The starting design is a 113-residue nanobody (VHH) directed at a DUF4258 domain-containing protein from Propionibacteriales. All structures and changes in binding described here are computational predictions, unconfirmed by measurement.

Target sequence, possibly one domain of the protein: MGPAIYLGLVIADPSVVAKLHEKHTITLEQVREAIQWPAKARTAEETHPEHGWRVVAIGTAACGDTVLATLLPVPTWAGTAADTWVVLTARWVR

Starting nanobody, numbered sequentially rather than by an antibody scheme: EVQLVESGGGVVQPGGSLRLSCVASRISISNSPMAWYRQTPGNQRDWLATIISGGLTKYADSVKGRFTVSRDNAKNTVYLQMNSLRPEDTALYYCRDELRDYWGQGTLVTVSS

Here is the predicted structure of the unmutated complex.
């Protein structure tokens, strides 16, 4: 487990948002509550033989439950955005 | 329809090289993390390489130093340069748009003497 850090902008494709809701009963807003600035997230790099290189983030949503998300960085190209991260998957941790 | 189409597979001798291409249609992949995977019969897909939109690359240990992933955003294409090929590299090779979770249909690489 790494130290808690701030993630600037957390985004997801509409199809991923739908899958999160359908498969994991979690919304992008709940993910943002847990890991997007001004929240702090603990992060780590992981490499899986099947899934590849990811950044994993863990944080607490407004409901008090823990969210685990897998992310990839997306460099900003507008020159005005903070660090941007795309969600690949997310779930509640019990 | 959105498609990722891999090409460049074929038969090559050990020690040879191939360059795979993955061309996207109906979407721009310029901002997407893109990755290459391979699969042999009866096994799970194995991750090989990822390229982030800003050019950062990551590789599985099994291919590091032999394979190079690159992208040409103007052509909406991702490449996998495969050098020093070995018989164990024989597999169906897939590209994936990690942002959208789209997979191509695969291109077959056979390394055989």
């Amino acid at each position: 487990m790494g130290p808690a850090i701030y993630l600037g902008l957390v985004i997801a494709d509409p199809s991923v948002v739908a899958k999160l809701h359908e498969k994991h009963t979690i919304t992008l807003e709940q993910v943002r509550e847990a890991i997007q600035w001004p929240a702090k997230a603990r992060t780590a790099e992981e490499t899986h033989p099947e899934h590849g290189w990811r950044v994993v983030a863990i944080g607490t949503a407004a409901c008090g439950d823990t969210v685990l998300a897998t992310l990839l960085p997306v460099p900003t190209w507008a020159g005005t955005a903070a660090d941007t991260w795309v969600v690949l998957t997310a779930r509640w941790v019990r | 329809e959105v498609q990722l189409v891999e090409s460049g597979g074929g038969v090559v001798q050990p020690g040879g090289s191939l360059r795979l291409s993955c061309v996207a249609s109906r979407i721009s992949i310029s901002n997407s993390p893109m990755a290459w995977y391979r699969q042999t019969p009866g096994n799970q897909r194995d991750w090989l390489a990822t390229i982030i939109s800003g050019g950062l690359t990551k590789y599985a240990d099994s291919v590091k130093g032999r394979f190079t992933v690159s992208r040409d955003n103007a052509k909406n294409t991702v490449y996998l340069q495969m050098n020093s090929l070995r018989p164990e590299d024989t597999a169906l090779y897939y590209c994936r748009d990690e942002l959208r979770d789209y997979w191509g249909q695969g291109t077959l690489v056979t390394v055989s003497s």

The nanobody uses its framework and all three CDR loops. Framework residues Tyr37, Gln44 and Trp47 meet the target from Thr47 to Trp53. In CDR1, Asn31 meets target Trp77 and Pro33 rests on target Leu72. In CDR2, Ile52, Ser53 and Lys58 lie against target Pro73, Pro75 and Trp53, respectively. CDR3 places Leu99 on target Val86 and forms salt bridges from Glu98 to target Arg54 and from Asp101 to target Lys19, while its Arg96 sits near the like-charged Arg54.

Each round mutates the reference, the best design so far, and is compared with it.

## Round 1

Pro33Leu is introduced, and predicted affinity for the target worsens. In the reference, this CDR1 proline packs against target Leu72. The mutant cannot be placed reliably, so its contacts are unknown. Leucine is also hydrophobic, but it is bulkier and lacks the ring that restrains the backbone, and either difference could matter.

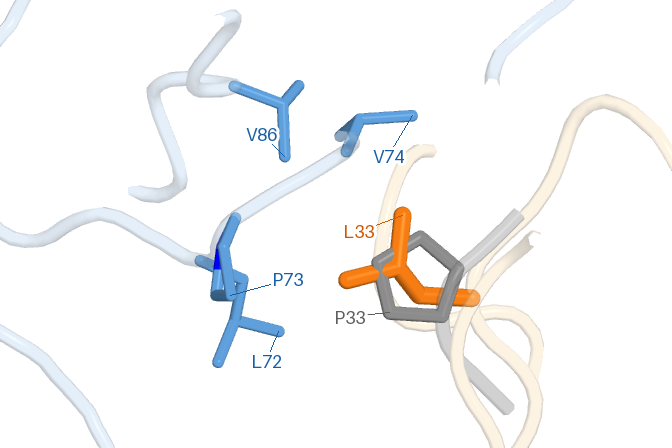
Pro33Leu near target Leu72, Pro73, Val74 and Val86, with the old side chain gray, the new one orange and target residues blue. Only one of the repeated predictions is pictured each time, with dashes for its possible hydrogen bonds; some don't hold up in repeat predictions, and the text doesn't count them.

## Round 2

If the binder takes on Lys58Ile, its engagement with the target will likely be impaired. This CDR2 lysine lies against target Trp53, whereas the mutant has no dependable binding geometry. A long, flexible, positively charged side chain can suit an aromatic ring, and short, branched isoleucine may be a poor substitute.

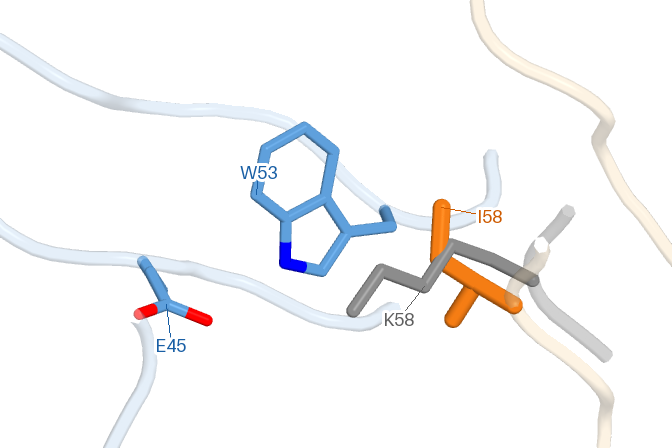
Lys58Ile with target Glu45 and Trp53.

## Round 3

Carrying Arg100Ser, the binder is expected to attach less firmly. Arg100 in CDR3 only grazes target Asp13 and Ser15, yet with serine the arrangement of the complex becomes uncertain. The arginine's reach and its positive charge near the aspartate may contribute more than such light contact suggests.

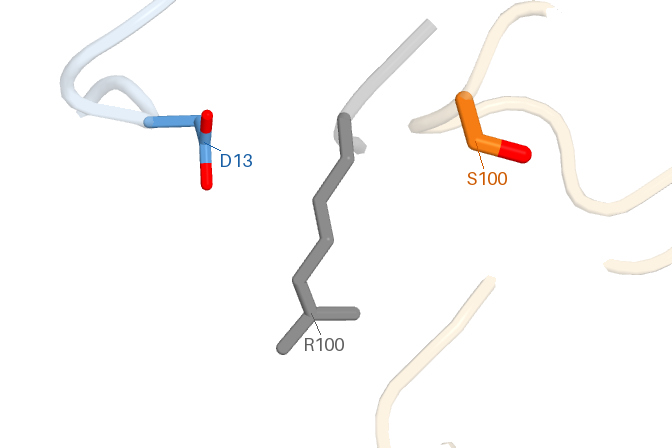
Arg100Ser beside target Asp13.

## Round 4

With Asn31Lys in place, predicted binding stays about level. The CDR1 asparagine packs on target Trp77 and hydrogen-bonds to it. Lysine keeps the packing but bonds to the backbone of target Thr76 instead, while binder Pro33 gains contact with target Val74. The exchange appears roughly even, and the mutation is not carried forward.

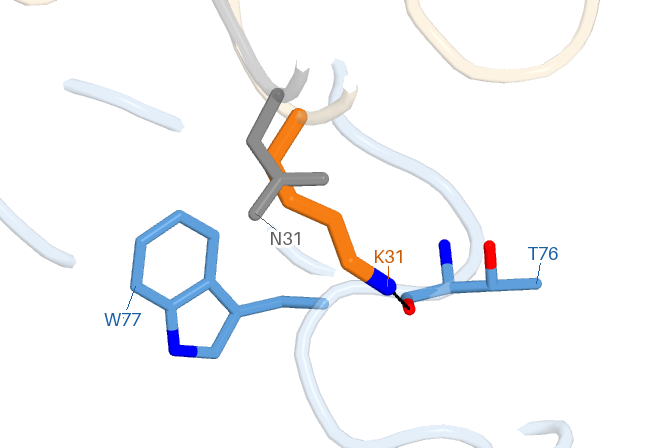
Asn31Lys with target Thr76 and Trp77.

## Round 5

Asn31Leu is introduced, and computed affinity worsens. The asparagine's contacts with target Trp77 give way to a complex that cannot be modelled with confidence. Unlike asparagine and lysine, leucine has no side-chain hydrogen-bond donor, which suggests that this position needs a polar group as well as packing.

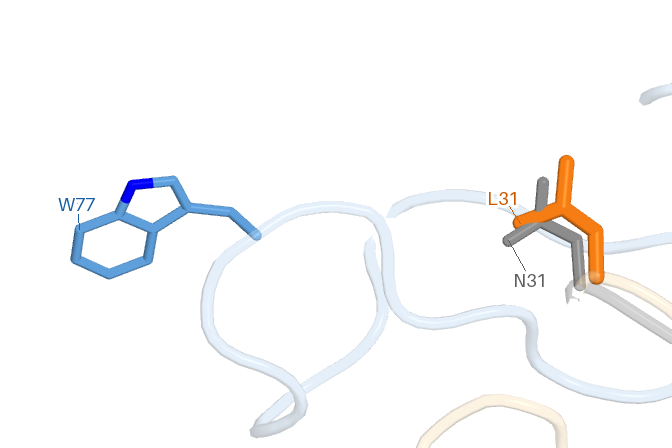
Asn31Leu beside target Trp77.

## Round 6

If the binder takes on Lys58Gly, its engagement is predicted to be impaired. Glycine removes the whole side chain that lay on target Trp53, and no reliable placement emerges. It may also loosen CDR2, although the isoleucine result suggests that losing lysine is costly in itself.

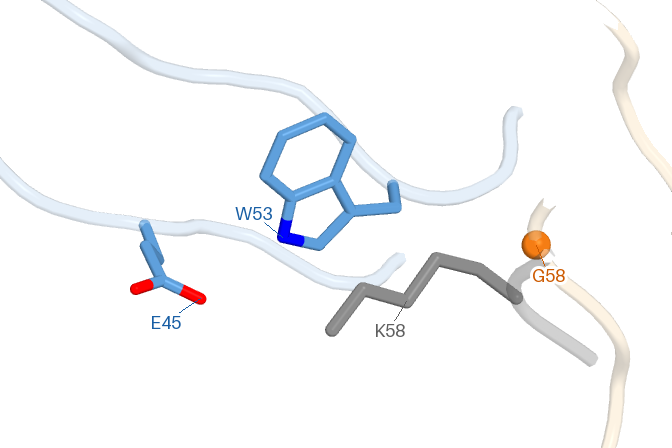
Lys58Gly with target Glu45 and Trp53.

## Round 7

Carrying Leu99Gln, the binder is predicted to attach far more firmly. Glutamine packs on target Val86 as leucine did, and its CDR3 neighbour Arg100 now settles against target Asp13. A polar amide may suit this boundary between hydrophobic and charged surface better than leucine does, though the contacts only partly explain so large a gain. This mutant becomes the reference.

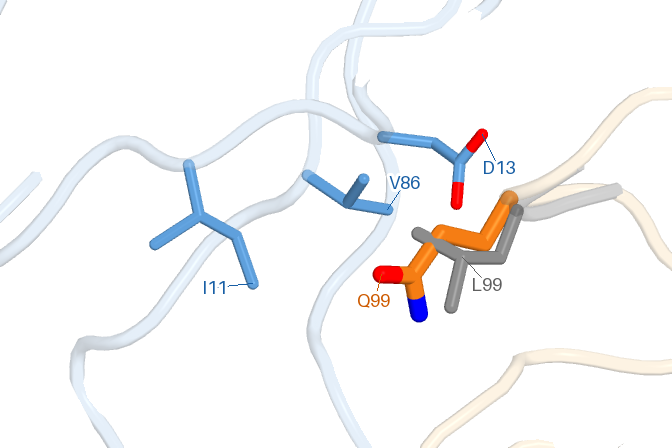
Leu99Gln with target Ile11, Asp13 and Val86.

## Round 8

With Ser32Asp in place, modelled binding falls sharply. The CDR1 serine just brushes target Pro75, and aspartate makes no consistent contact with the target. So small a loss hardly explains the result. The larger side chain may instead disturb the loop next to binder Pro33.

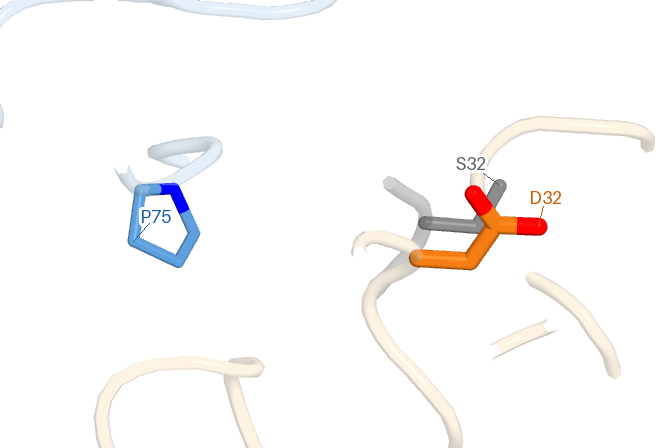
Ser32Asp near target Pro75.

## Round 9

Pro33Val is introduced, and predicted affinity worsens greatly. In the current reference, the proline packs on both Leu72 and Val86 of the target. Valine keeps only Leu72, and binder Arg100 loses its packing on target Asp13. Since valine is close to proline in size, the ring's shape or rigidity seems to matter.

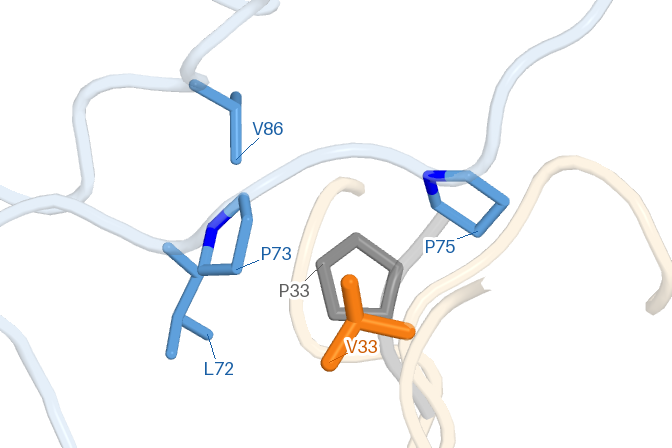
Pro33Val with target Leu72, Pro73, Pro75 and Val86.

## Round 10

If the binder takes on Arg100Lys, its engagement will likely be impaired. Lysine packs on target Asp13 as arginine did, and binder Ser53 regains contact with target Pro75, so the contacts do not account for the decline. With serine also disfavoured, arginine's broad, flat guanidinium group may offer something that charge alone does not.

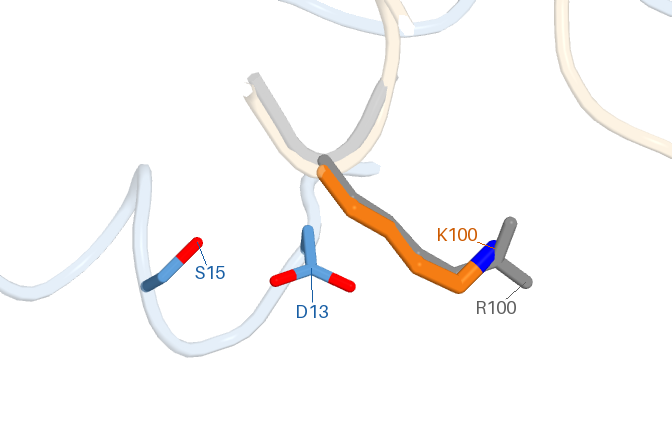
Arg100Lys with target Asp13 and Ser15.

## Round 11

Carrying Lys58Ala, the binder is expected to attach far less firmly. A methyl group replaces the long chain that rested on target Trp53, and the binding geometry is again unresolved. Like isoleucine and glycine, alanine lacks both lysine's length and its charge, so the two contributions cannot be separated.

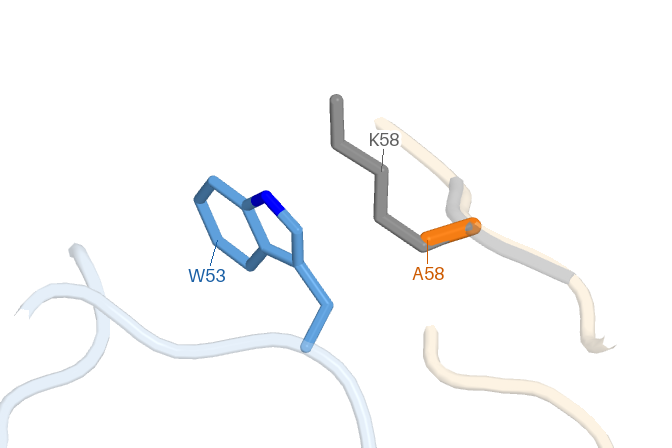
Lys58Ala beside target Trp53, with the variant laid onto the reference pose.

## Round 12

With Pro33Tyr in place, computed binding falls steeply. Proline fits against target Leu72 and Val86, but the tyrosine mutant finds no convincing position on the target. A large aromatic ring may crowd this site, in addition to removing proline's restraint on the loop.

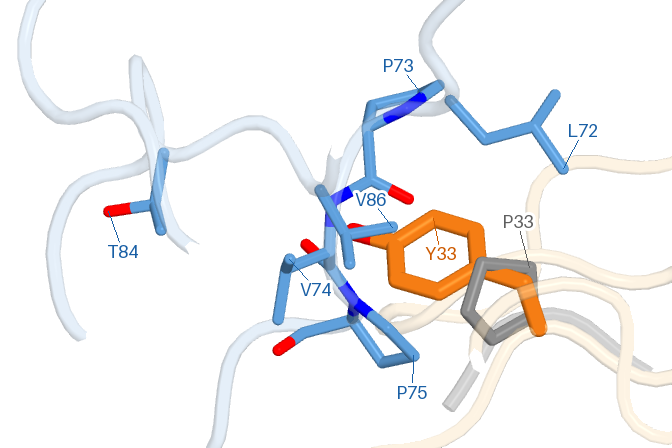
Pro33Tyr, laid onto the reference pose, with target Leu72, Pro73, Val74, Pro75, Thr84 and Val86.

## Round 13

Pro33Ser is introduced, and predicted affinity worsens greatly. Serine offers little nonpolar surface to replace proline's packing on target Leu72 and Val86, and the modelled placement is unreliable. Small, medium and large substitutes have all fared worse, pointing to proline's particular geometry rather than size alone.

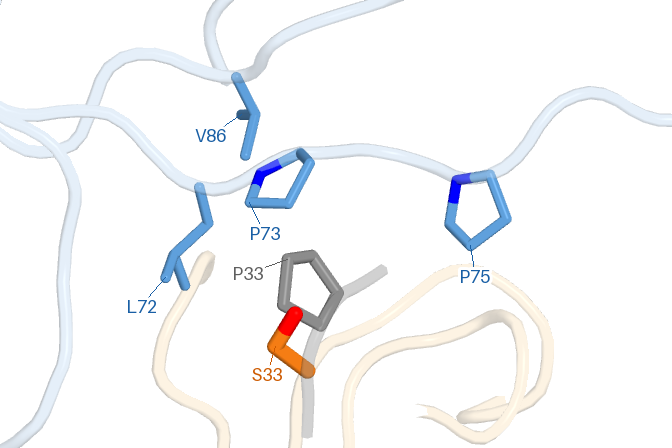
Pro33Ser with target Leu72, Pro73, Pro75 and Val86.

## Round 14

If the binder takes on Ser30Ile, its engagement will likely be severely impaired. This CDR1 serine only skims target Pro75 and Trp77. Isoleucine packs on Trp77, and binder Ser53 picks up target Pro75. These added contacts leave the loss unexplained, although a bulky, branched residue could strain the loop.

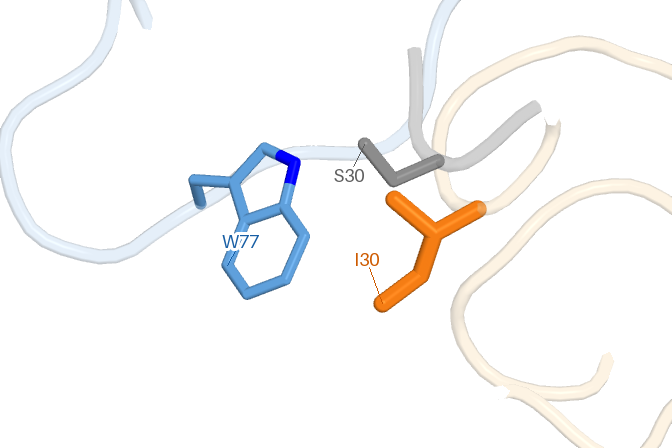
Ser30Ile beside target Trp77.

## Round 15

Carrying Ile52Met, the binder is predicted to attach much less firmly. In the reference, this CDR2 isoleucine packs on target Pro73 and Pro75. Methionine keeps Pro73 and reaches target Trp53 and Leu72, but gives up Pro75. A compact, branched side chain may fit the two prolines better than a flexible one that extends elsewhere.

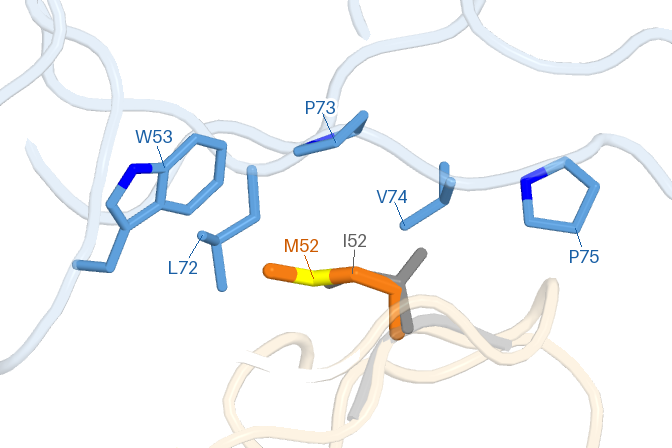
Ile52Met with target Trp53, Leu72, Pro73, Val74 and Pro75.

## Round 16

With Ser32Asn in place, modelled binding falls sharply. Serine's faint contact with target Pro75 goes, and asparagine makes no lasting replacement. In CDR3, Gln99 gains packing and a backbone hydrogen bond at target Asp13, while Glu98 loses its packing on target Leu72. Neutral asparagine is disfavoured like aspartate, so size or loop shape is a likelier cause than charge.

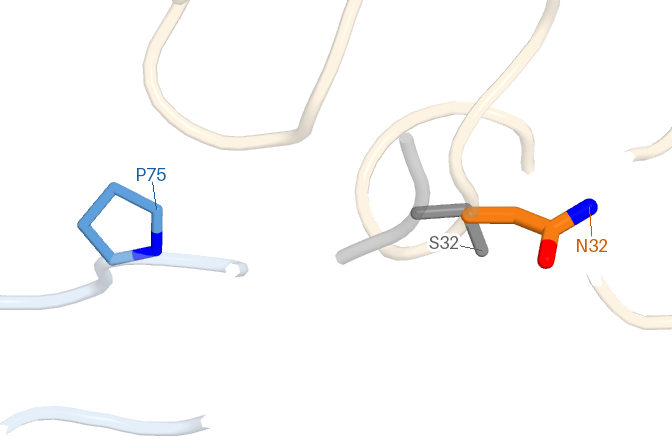
Ser32Asn near target Pro75.

## Round 17

Asp101Glu is introduced, and predicted affinity improves. This CDR3 residue keeps its salt bridge to target Lys19 and now also packs on target Val16. Binder Arg96 is no longer close to the like-charged target Arg54. The extra methylene plausibly lets the side chain lie against the target's helix while holding its charge partner. This mutant becomes the reference.

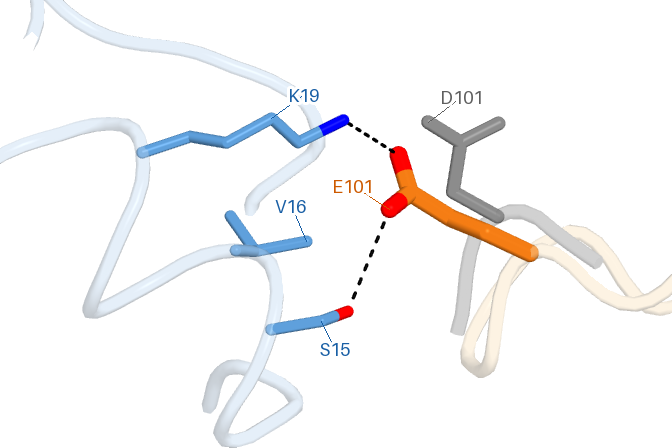
Asp101Glu with target Ser15, Val16 and Lys19.

## The resulting design

The best design is Leu99Gln + Asp101Glu, which is predicted to bind far better than the starting nanobody and has a confidently modelled interface.

Final sequence: EVQLVESGGGVVQPGGSLRLSCVASRISISNSPMAWYRQTPGNQRDWLATIISGGLTKYADSVKGRFTVSRDNAKNTVYLQMNSLRPEDTALYYCRDEQREYWGQGTLVTVSS

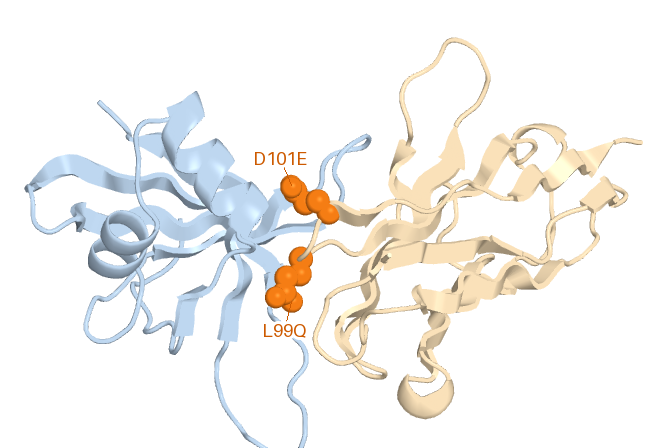
The final complex, with the target pale blue, the binder pale orange and the side chains changed by Leu99Gln + Asp101Glu as orange spheres.

## What the target asks of a binder

The predictions favour compact, well-shaped nonpolar side chains over the target's hydrophobic patch. Binder Pro33 covers target Leu72, Pro75 and Val86, and binder Ile52 rests on target Pro73 and Pro75. Beside them, position 58 favours lysine, which in the final model packs on target Trp53 and forms a salt bridge with target Glu45.

In CDR3, the predictions favour long polar or charged residues: Gln99 on target Val86, Arg100 on target Asp13, and Glu101 on target Val16 and Lys19. Binder Glu98 on target Leu72, Gln44 on target Glu50, and Trp47 along the target's Thr47 to Trp53 segment also form part of the interface, but they were never varied.

The predictions argue against replacing binder Pro33, Lys58 or Arg100, putting methionine at position 52, or enlarging Ser30 or Ser32. Position 31 accepts asparagine or lysine but disfavours leucine. Added contacts alone are a poor guide on this surface, where even lightly touching residues can matter to predicted binding.